Nanobody variants against a group II truncated hemoglobin

The target is a group II truncated hemoglobin from Gammaproteobacteria, a member of a family of small, helical heme proteins. The site is a mostly helical surface with adjoining loops, where charged side chains lie beside aromatic and aliphatic ones.

Target sequence: MAHFGEGDASFQAAGGYEGICQLVDDFYQIMDGSEGAADVRRLYPEDLSEAHDKLTRFLCGWLGGPRLYLERYGQISIPAFHVRWAVNEAERDIWLSCMADAIERQDWSGAFKEYLMTQLRVPADRIVLASQAVRHR

Starting nanobody (VHH) sequence: EVQLVESGGGLVQAGGSLRLSCAASGFDEQEETMGWYRQAPGKQRVVVASIIKDDKIFYANSVKGRFTISRDNAKNTVYLQMNSLKPEDTAVYYCARLDSTRRLRTRSWGQGTQVTVSS

A model of the two together, with the target as the first chain:
Amino acid sequence: MAHFGEGDASFQAAGGYEGICQLVDDFYQIMDGSEGAADVRRLYPEDLSEAHDKLTRFLCGWLGGPRLYLERYGQISIPAFHVRWAVNEAERDIWLSCMADAIERQDWSGAFKEYLMTQLRVPADRIVLASQAVRHR
Amino acid sequence: EVQLVESGGGLVQAGGSLRLSCAASGFDEQEETMGWYRQAPGKQRVVVASIIKDDKIFYANSVKGRFTISRDNAKNTVYLQMNSLKPEDTAVYYCARLDSTRRLRTRSWGQGTQVTVSS
């Protein structure tokens, strides 16, 4: 039996592309609907369609599935100094809180939800950059 | 009304084959991401194959080379050809559509079809 983090096990558990789309839709809905998330929401353009696609495709590859972000958008360039310009620590924590709430909505096992939250904390800055959060718009 | 009806499950001996069908109604399946999922007893549902909107196909590592997902757009039907079946493939198989007709995309599920692989 494969464990989370091995091969594509996490991608399978997330429900593949379709399940990750549903997670990302819930994530942005929560961000849009929360006063506590306004500081993060304003980093994104008014139209979230590209942000949805980028985050969805990034998570597919990150969870061990097909590298869909690389295929459509190319390689993410994240020099150590430039990552700090995308978000600060407060914005990162708000982003993670929105993602935690989205994860709780999913029909996933508790073990998978805990695993995913643990893993997302490490690369949160990179995940936000992949969704093209910007400070203007 | 959107409906997904799975068929083609059954009992088969290890090494055998089955072809699952998912008849879709109420939407055009070729414009949606469609997937096959399975749920073994006591486990959560996991994806085994999907056709993404850009015709990108995903297979879970455990089924690569044995399972083939395909569409027949004239019949509005998605298939899963399962070859070289193993007892660990035993599960209820579900067809799902990523519903893009609403602001929040949700998955629509069929009722499931049982596949049992005896050794």

Residues are numbered sequentially along each chain, without an antibody numbering scheme. All structures and binding outcomes here are computational predictions, and none has been measured.

In the starting model, the nanobody's framework lies against target D8, Q12 and G15, and CDR1 meets target E18. CDR2 covers target F11, Y17, P66 and L68, while CDR3 follows the target helix from E18 to Q29. Each variant is built on and compared with the working design, meaning the best design up to that point. Substitutions always refer to the binder.

R105Y/T106R changes neighboring residues in CDR3. Binder R105 rests against target C21 and holds target D25 through a salt bridge and a backbone hydrogen bond, while binder T106 only grazes target Q22. The variant ranks far lower than the starting design, and the model cannot place it reliably. Losing the charge pair is a plausible cause, although this variant cannot separate the two substitutions.

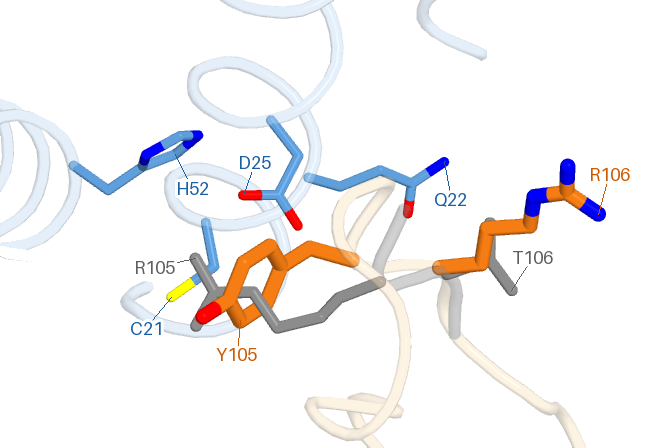
R105Y/T106R near target C21, Q22, D25 and H52, with old side chains in gray, new ones in orange and target residues in blue. In every panel, a dashed line is a polar contact in that particular model; the description keeps to bonds found in a majority of the models.

In CDR2, I52Y/K56R replaces an isoleucine that sits against target Y17 and a lysine that touches target L68 and pairs with target E71. Predicted affinity falls sharply, and no dependable binding geometry emerges. Arginine preserves the positive charge, but both new side chains are larger, so crowding is possible.

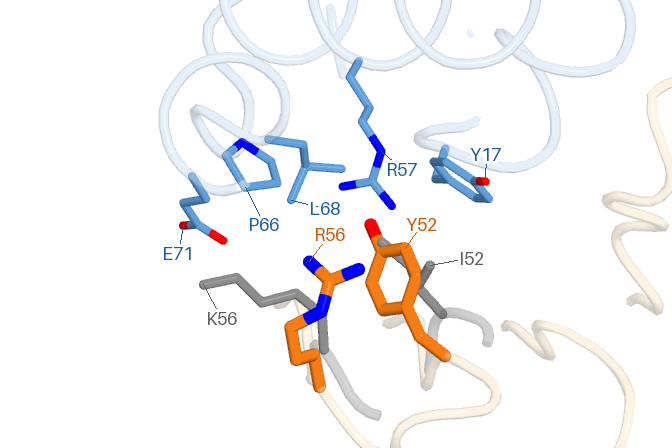
I52Y/K56R with target Y17, R57, P66, L68 and E71.

R105Y alone exchanges the arginine at target C21 and D25 for a neutral aromatic residue. It comes out far behind in the prediction, with its position on the target unresolved. The tyrosine is therefore enough to cause a large loss without T106R, perhaps because it cannot complement the negative charge of target D25.

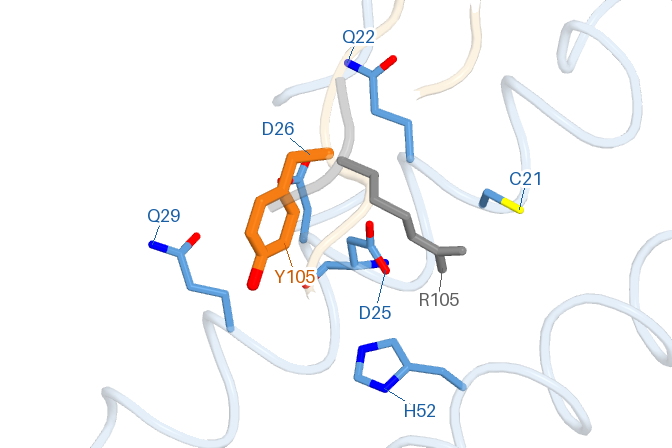
R105Y beside target C21, Q22, D25, D26 and Q29.

I52Y alone puts a phenol ring in place of the branched side chain touching target Y17. This is predicted to be severely damaging, and the complex is too uncertain to show new contacts. The loss does not require K56R, which suggests that the space beside target Y17 suits the compact shape of isoleucine.

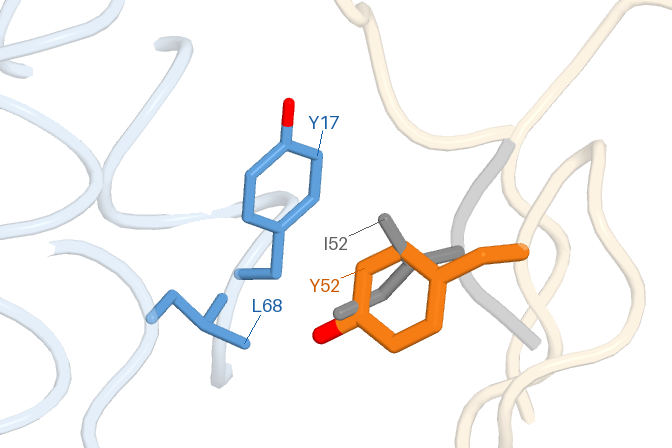
I52Y next to target Y17 and L68.

D54G/R105Y combines a change at a CDR2 aspartate that has no stable target contact with replacement of the arginine paired with target D25. Predicted affinity is much lower, and the binder has no reliable placement. R105Y could account for this by itself, and the glycine evidently does not rescue it.

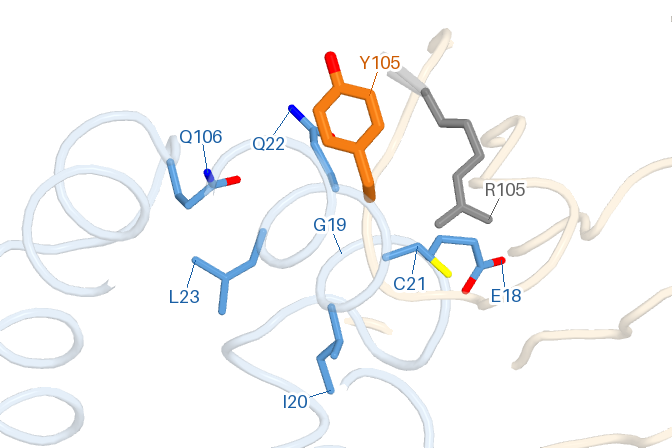
R105Y with target E18, G19, C21 and Q22.

F58W enlarges a CDR2 aromatic residue that lies on target F11 and P66. Predicted affinity rises substantially. The tryptophan keeps both contacts and also reaches target D8, although binder V47 loses its contact with target G16. The broader indole ring probably covers this largely nonpolar patch more completely. F58W is carried forward into the working design.

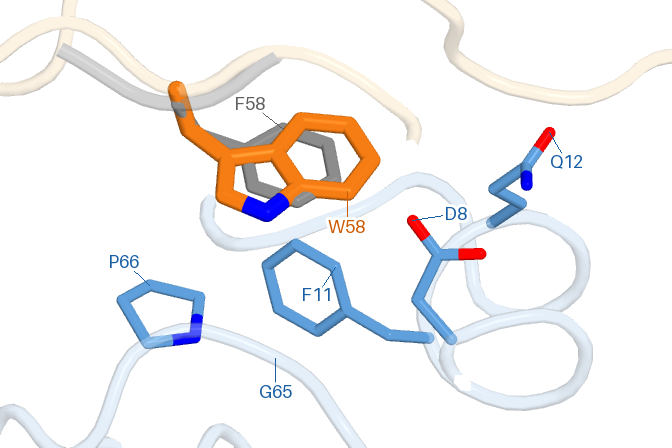
F58W among target D8, F11, Q12, G65 and P66.

R107Q shortens and neutralizes a CDR3 residue that leans on target Q22 in the working design. The variant ranks far lower. The glutamine makes no lasting contact, and the binder shifts: its I52 gains target L68 and E71 and its V47 gains target F11, while its T33 leaves target E18 and its Y37 loses both packing and a hydrogen bond at target G15. The long, positive arginine may help seat the nanobody along this acidic helix.

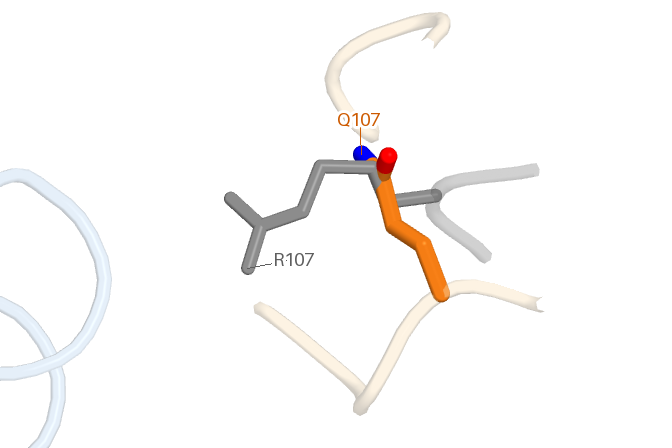
R107Q in the binder's CDR3.

W58Y/R103G alters the tryptophan covering target D8, F11 and P66, along with a CDR3 arginine that brushes target D25. It comes out well behind in the prediction, without a trustworthy bound structure. A smaller ring may cover the patch less well, and glycine may loosen CDR3, but neither effect is isolated.

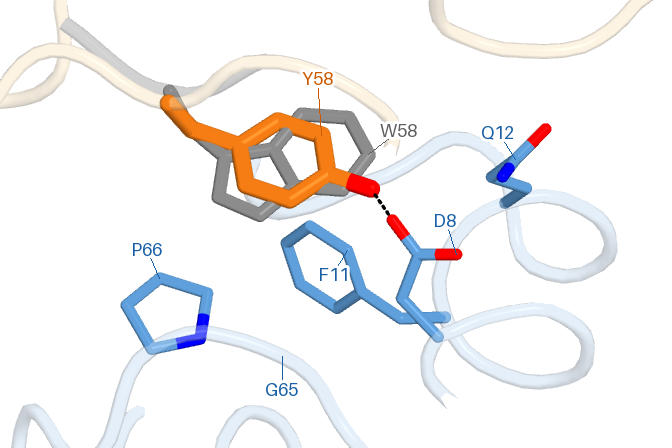
W58Y with target D8, F11, Q12 and P66.

Y59D/R102Y involves two peripheral binder residues: Y59 in CDR2 makes only glancing contact with target D8, and R102 in CDR3 has no consistent partner. Predicted affinity falls steeply, and the docking is uncertain. The old contacts do not explain so large a loss, though an aspartate near target D8 could be repelled.

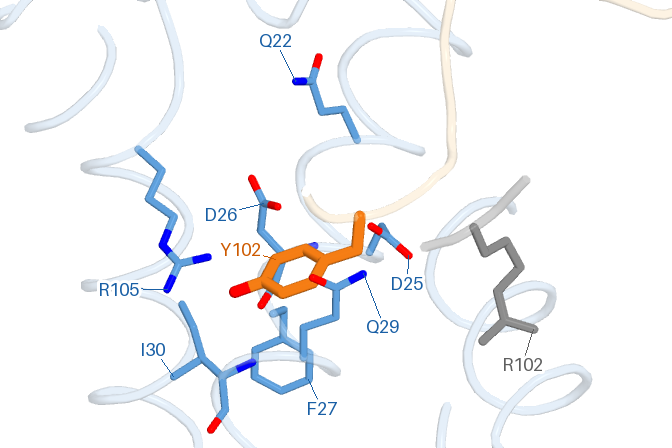
R102Y with target Q22, D25, D26, Q29 and I30.

R102S/R105Y removes two positive charges from CDR3. In the current working design, binder R102 has no regular contact, and binder R105 only skims target Q22 and D25. The pair is predicted to be strongly damaging. The serine finds no partner, while the tyrosine settles against target C21, D25 and H52. Elsewhere, hydrogen bonds from binder Q44 and V47 to the target backbone at S109 and Q12, respectively, disappear. The new packing apparently cannot make up for the lost charge and framework bonds.

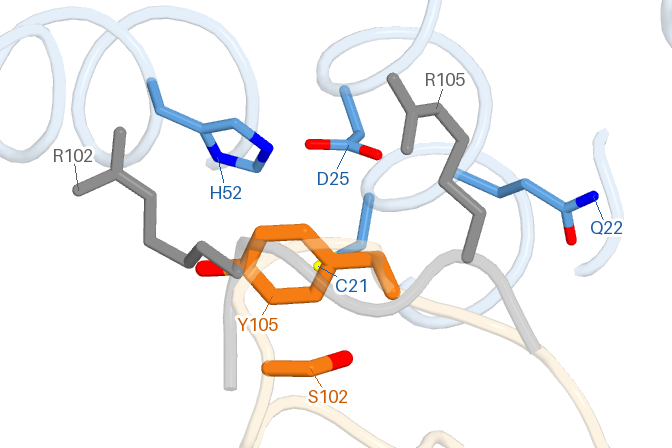
R102S/R105Y with target C21, Q22, D25 and H52.

S50V/R103F places hydrophobic side chains at a CDR2 serine lightly touching target E18 and a CDR3 arginine lightly touching target D25. This variant ranks far lower and yields no convincing complex. Nonpolar groups may be poor neighbors for these carboxylates, though either substitution could be responsible.

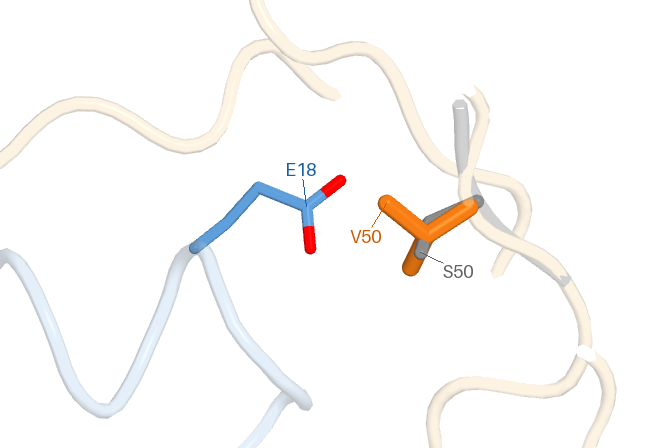
S50V beside target E18.

S50R/L98S changes the same serine near target E18, together with a CDR3 leucine that nestles against target E18 and C21. Predicted affinity is far lower, and new contacts cannot be assigned with confidence. Arginine might be too long for position 50 despite its complementary charge, or serine might give up packing that the leucine supplies.

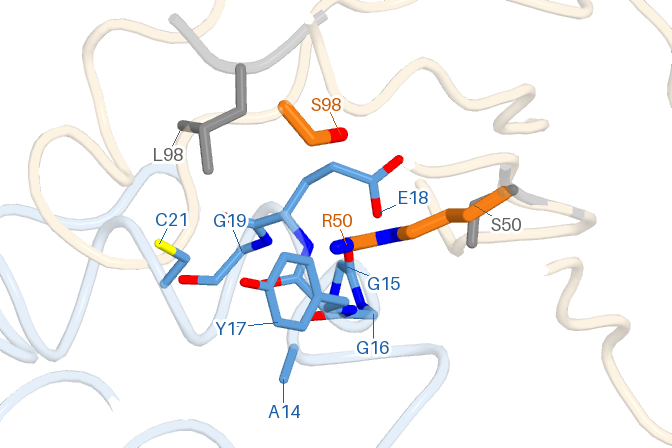
S50R/L98S near target G15, G16, Y17, E18 and C21.

I52Y/L98W introduces aromatic rings at two aliphatic positions, the first facing target Y17 and the second target E18 and C21. The prediction puts it far behind, with no settled orientation. Since I52Y alone has a similar effect on the starting design, this says little about tryptophan at position 98.

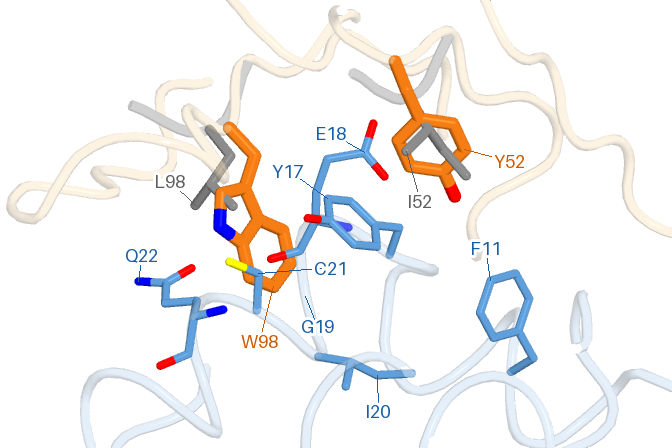
I52Y/L98W with target F11, Y17, E18 and C21.

I52T keeps a branched side chain opposite target Y17 but makes it smaller and more polar. Predicted affinity drops markedly, and the model finds no reliable fit. With both tyrosine and threonine disfavored, position 52 seems to need the size as well as the nonpolar character of isoleucine.

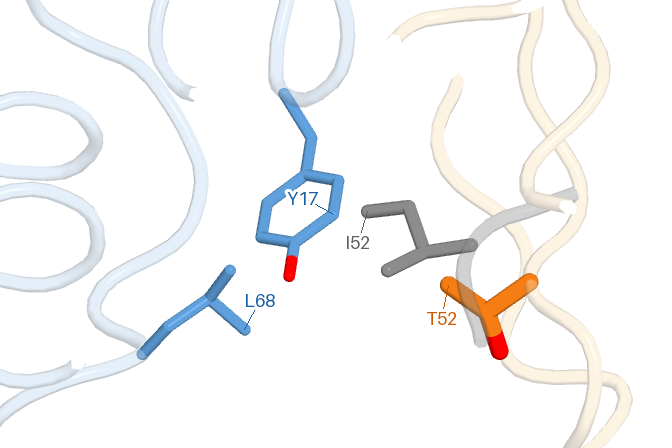
I52T next to target Y17 and L68.

D54N/R105Y neutralizes the CDR2 aspartate, which lacks a steady partner, and replaces the CDR3 arginine at the edge of target Q22 and D25. It ranks much lower, and its binding geometry is unresolved. R105Y is the likelier cause given its effect alone, leaving the contribution of D54N unknown.

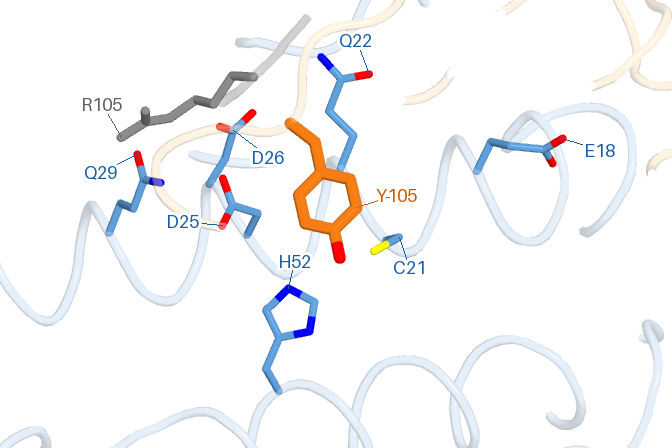
R105Y with target C21, Q22, D25, D26 and H52.

S50Y puts a large ring at the small CDR2 residue that just reaches target E18. The variant comes out behind in the prediction. The tyrosine lies against target F11, Y17 and P66 and hydrogen bonds to the backbone of target Y17, but the nanobody moves. It gains contacts with target Q12, G65 and L68, while binder T33 parts from target E18 and binder Y37 from target G15. Making room for the ring appears to cost more than the new contacts return.

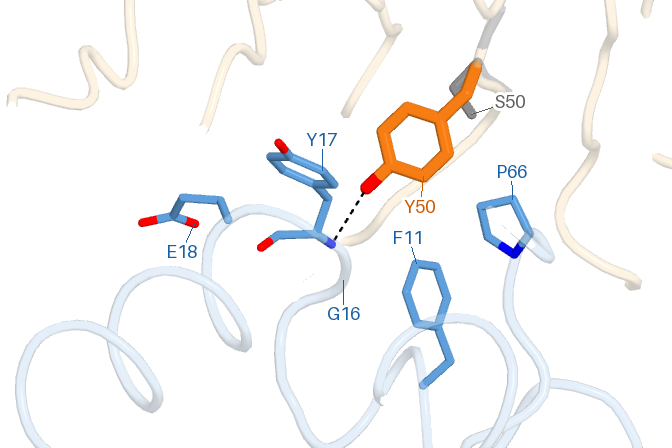
S50Y among target F11, G16, Y17, E18 and P66.

M34G/K53D removes the side chain of a CDR1 methionine in marginal contact with target E18 and reverses the charge of a CDR2 lysine with no persistent contact. Predicted affinity rises. The backbone of binder G34 hydrogen bonds to target E18, and binder D53 forms salt bridges with target R57 and R72. Aspartate plausibly suits these arginines better than lysine does, and glycine may let the backbone approach the glutamate. Their separate contributions are unknown, and both join F58W in the working design.

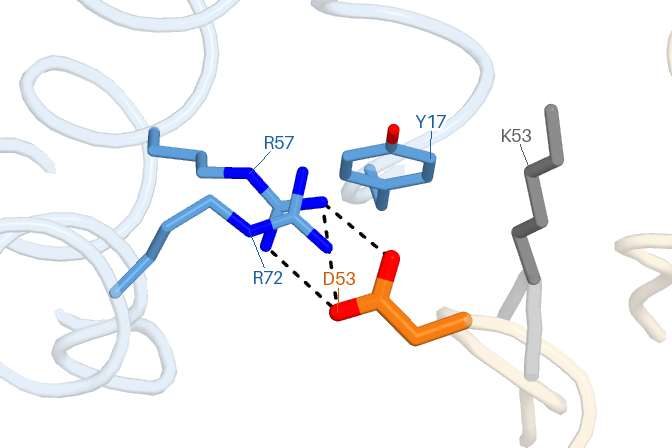
K53D with target Y17, R57 and R72.

L104R/T106R adds two positive charges to CDR3, where the leucine rests on target D25 and Q29 and the threonine grazes target Q22. The pair is predicted to be advantageous and is carried forward. Binder R104 forms salt bridges with target D25 and D26 and hydrogen bonds to target Q29, while binder R106 lies along target Q22 and also pairs with D26. Binder V47 gains a hydrogen bond to target Q12. On the other hand, binder R105 loses its salt bridge to target D25, and binder R104 approaches the like charge of the target's own R105. Better charge matching along the helix probably outweighs these costs, though neither substitution can be credited alone.

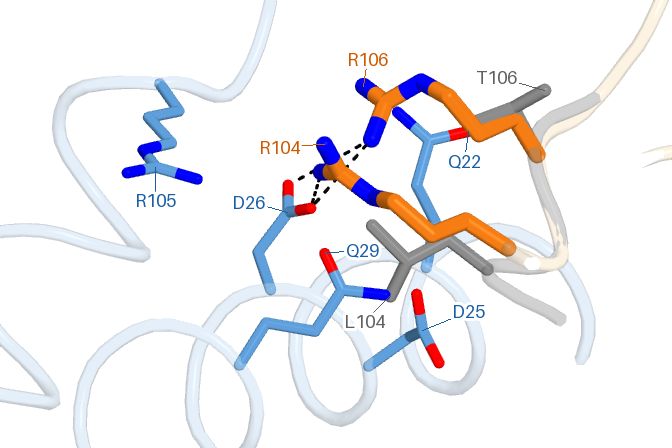
L104R/T106R with target Q22, D25, D26, Q29 and R105.

The best design overall carries M34G/K53D/F58W/L104R/T106R. Its interface is modelled with confidence, and its predicted affinity is far higher than that of the starting design.

Final sequence: EVQLVESGGGLVQAGGSLRLSCAASGFDEQEETGGWYRQAPGKQRVVVASIIDDDKIWYANSVKGRFTISRDNAKNTVYLQMNSLKPEDTAVYYCARLDSTRRRRRRSWGQGTQVTVSS

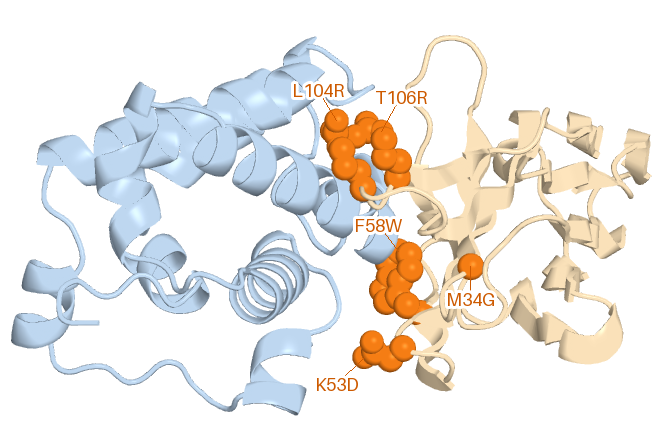
The whole final complex, with the target in pale blue, the binder in pale orange and side chains that differ from the start as orange spheres.

Against this target, the predictions favor close nonpolar packing flanked by matched charges. The binder does best with tryptophan at 58 over target F11 and P66 and isoleucine at 52 against target Y17. It also retains leucine at 98 against target E18 and C21, although that position is only changed in pairs. Arginines at binder 104 through 107 suit the acidic helix around target Q22, D25 and D26. Aspartate at binder 53, facing target R57 and R72, is favored in combination with glycine at 34. Binder framework residues Y37, Q44, V47 and N61 supply hydrogen bonds along the target stretch from D8 to E18.

The predictions argue against tyrosine at binder 105, glutamine at 107, and either tyrosine or threonine at 52. They also favor keeping position 50 small. Extra contacts are a poor guide when they move the nanobody: both variants that draw binder T33 and Y37 away from target E18 and G15 have lower predicted affinity despite new packing elsewhere.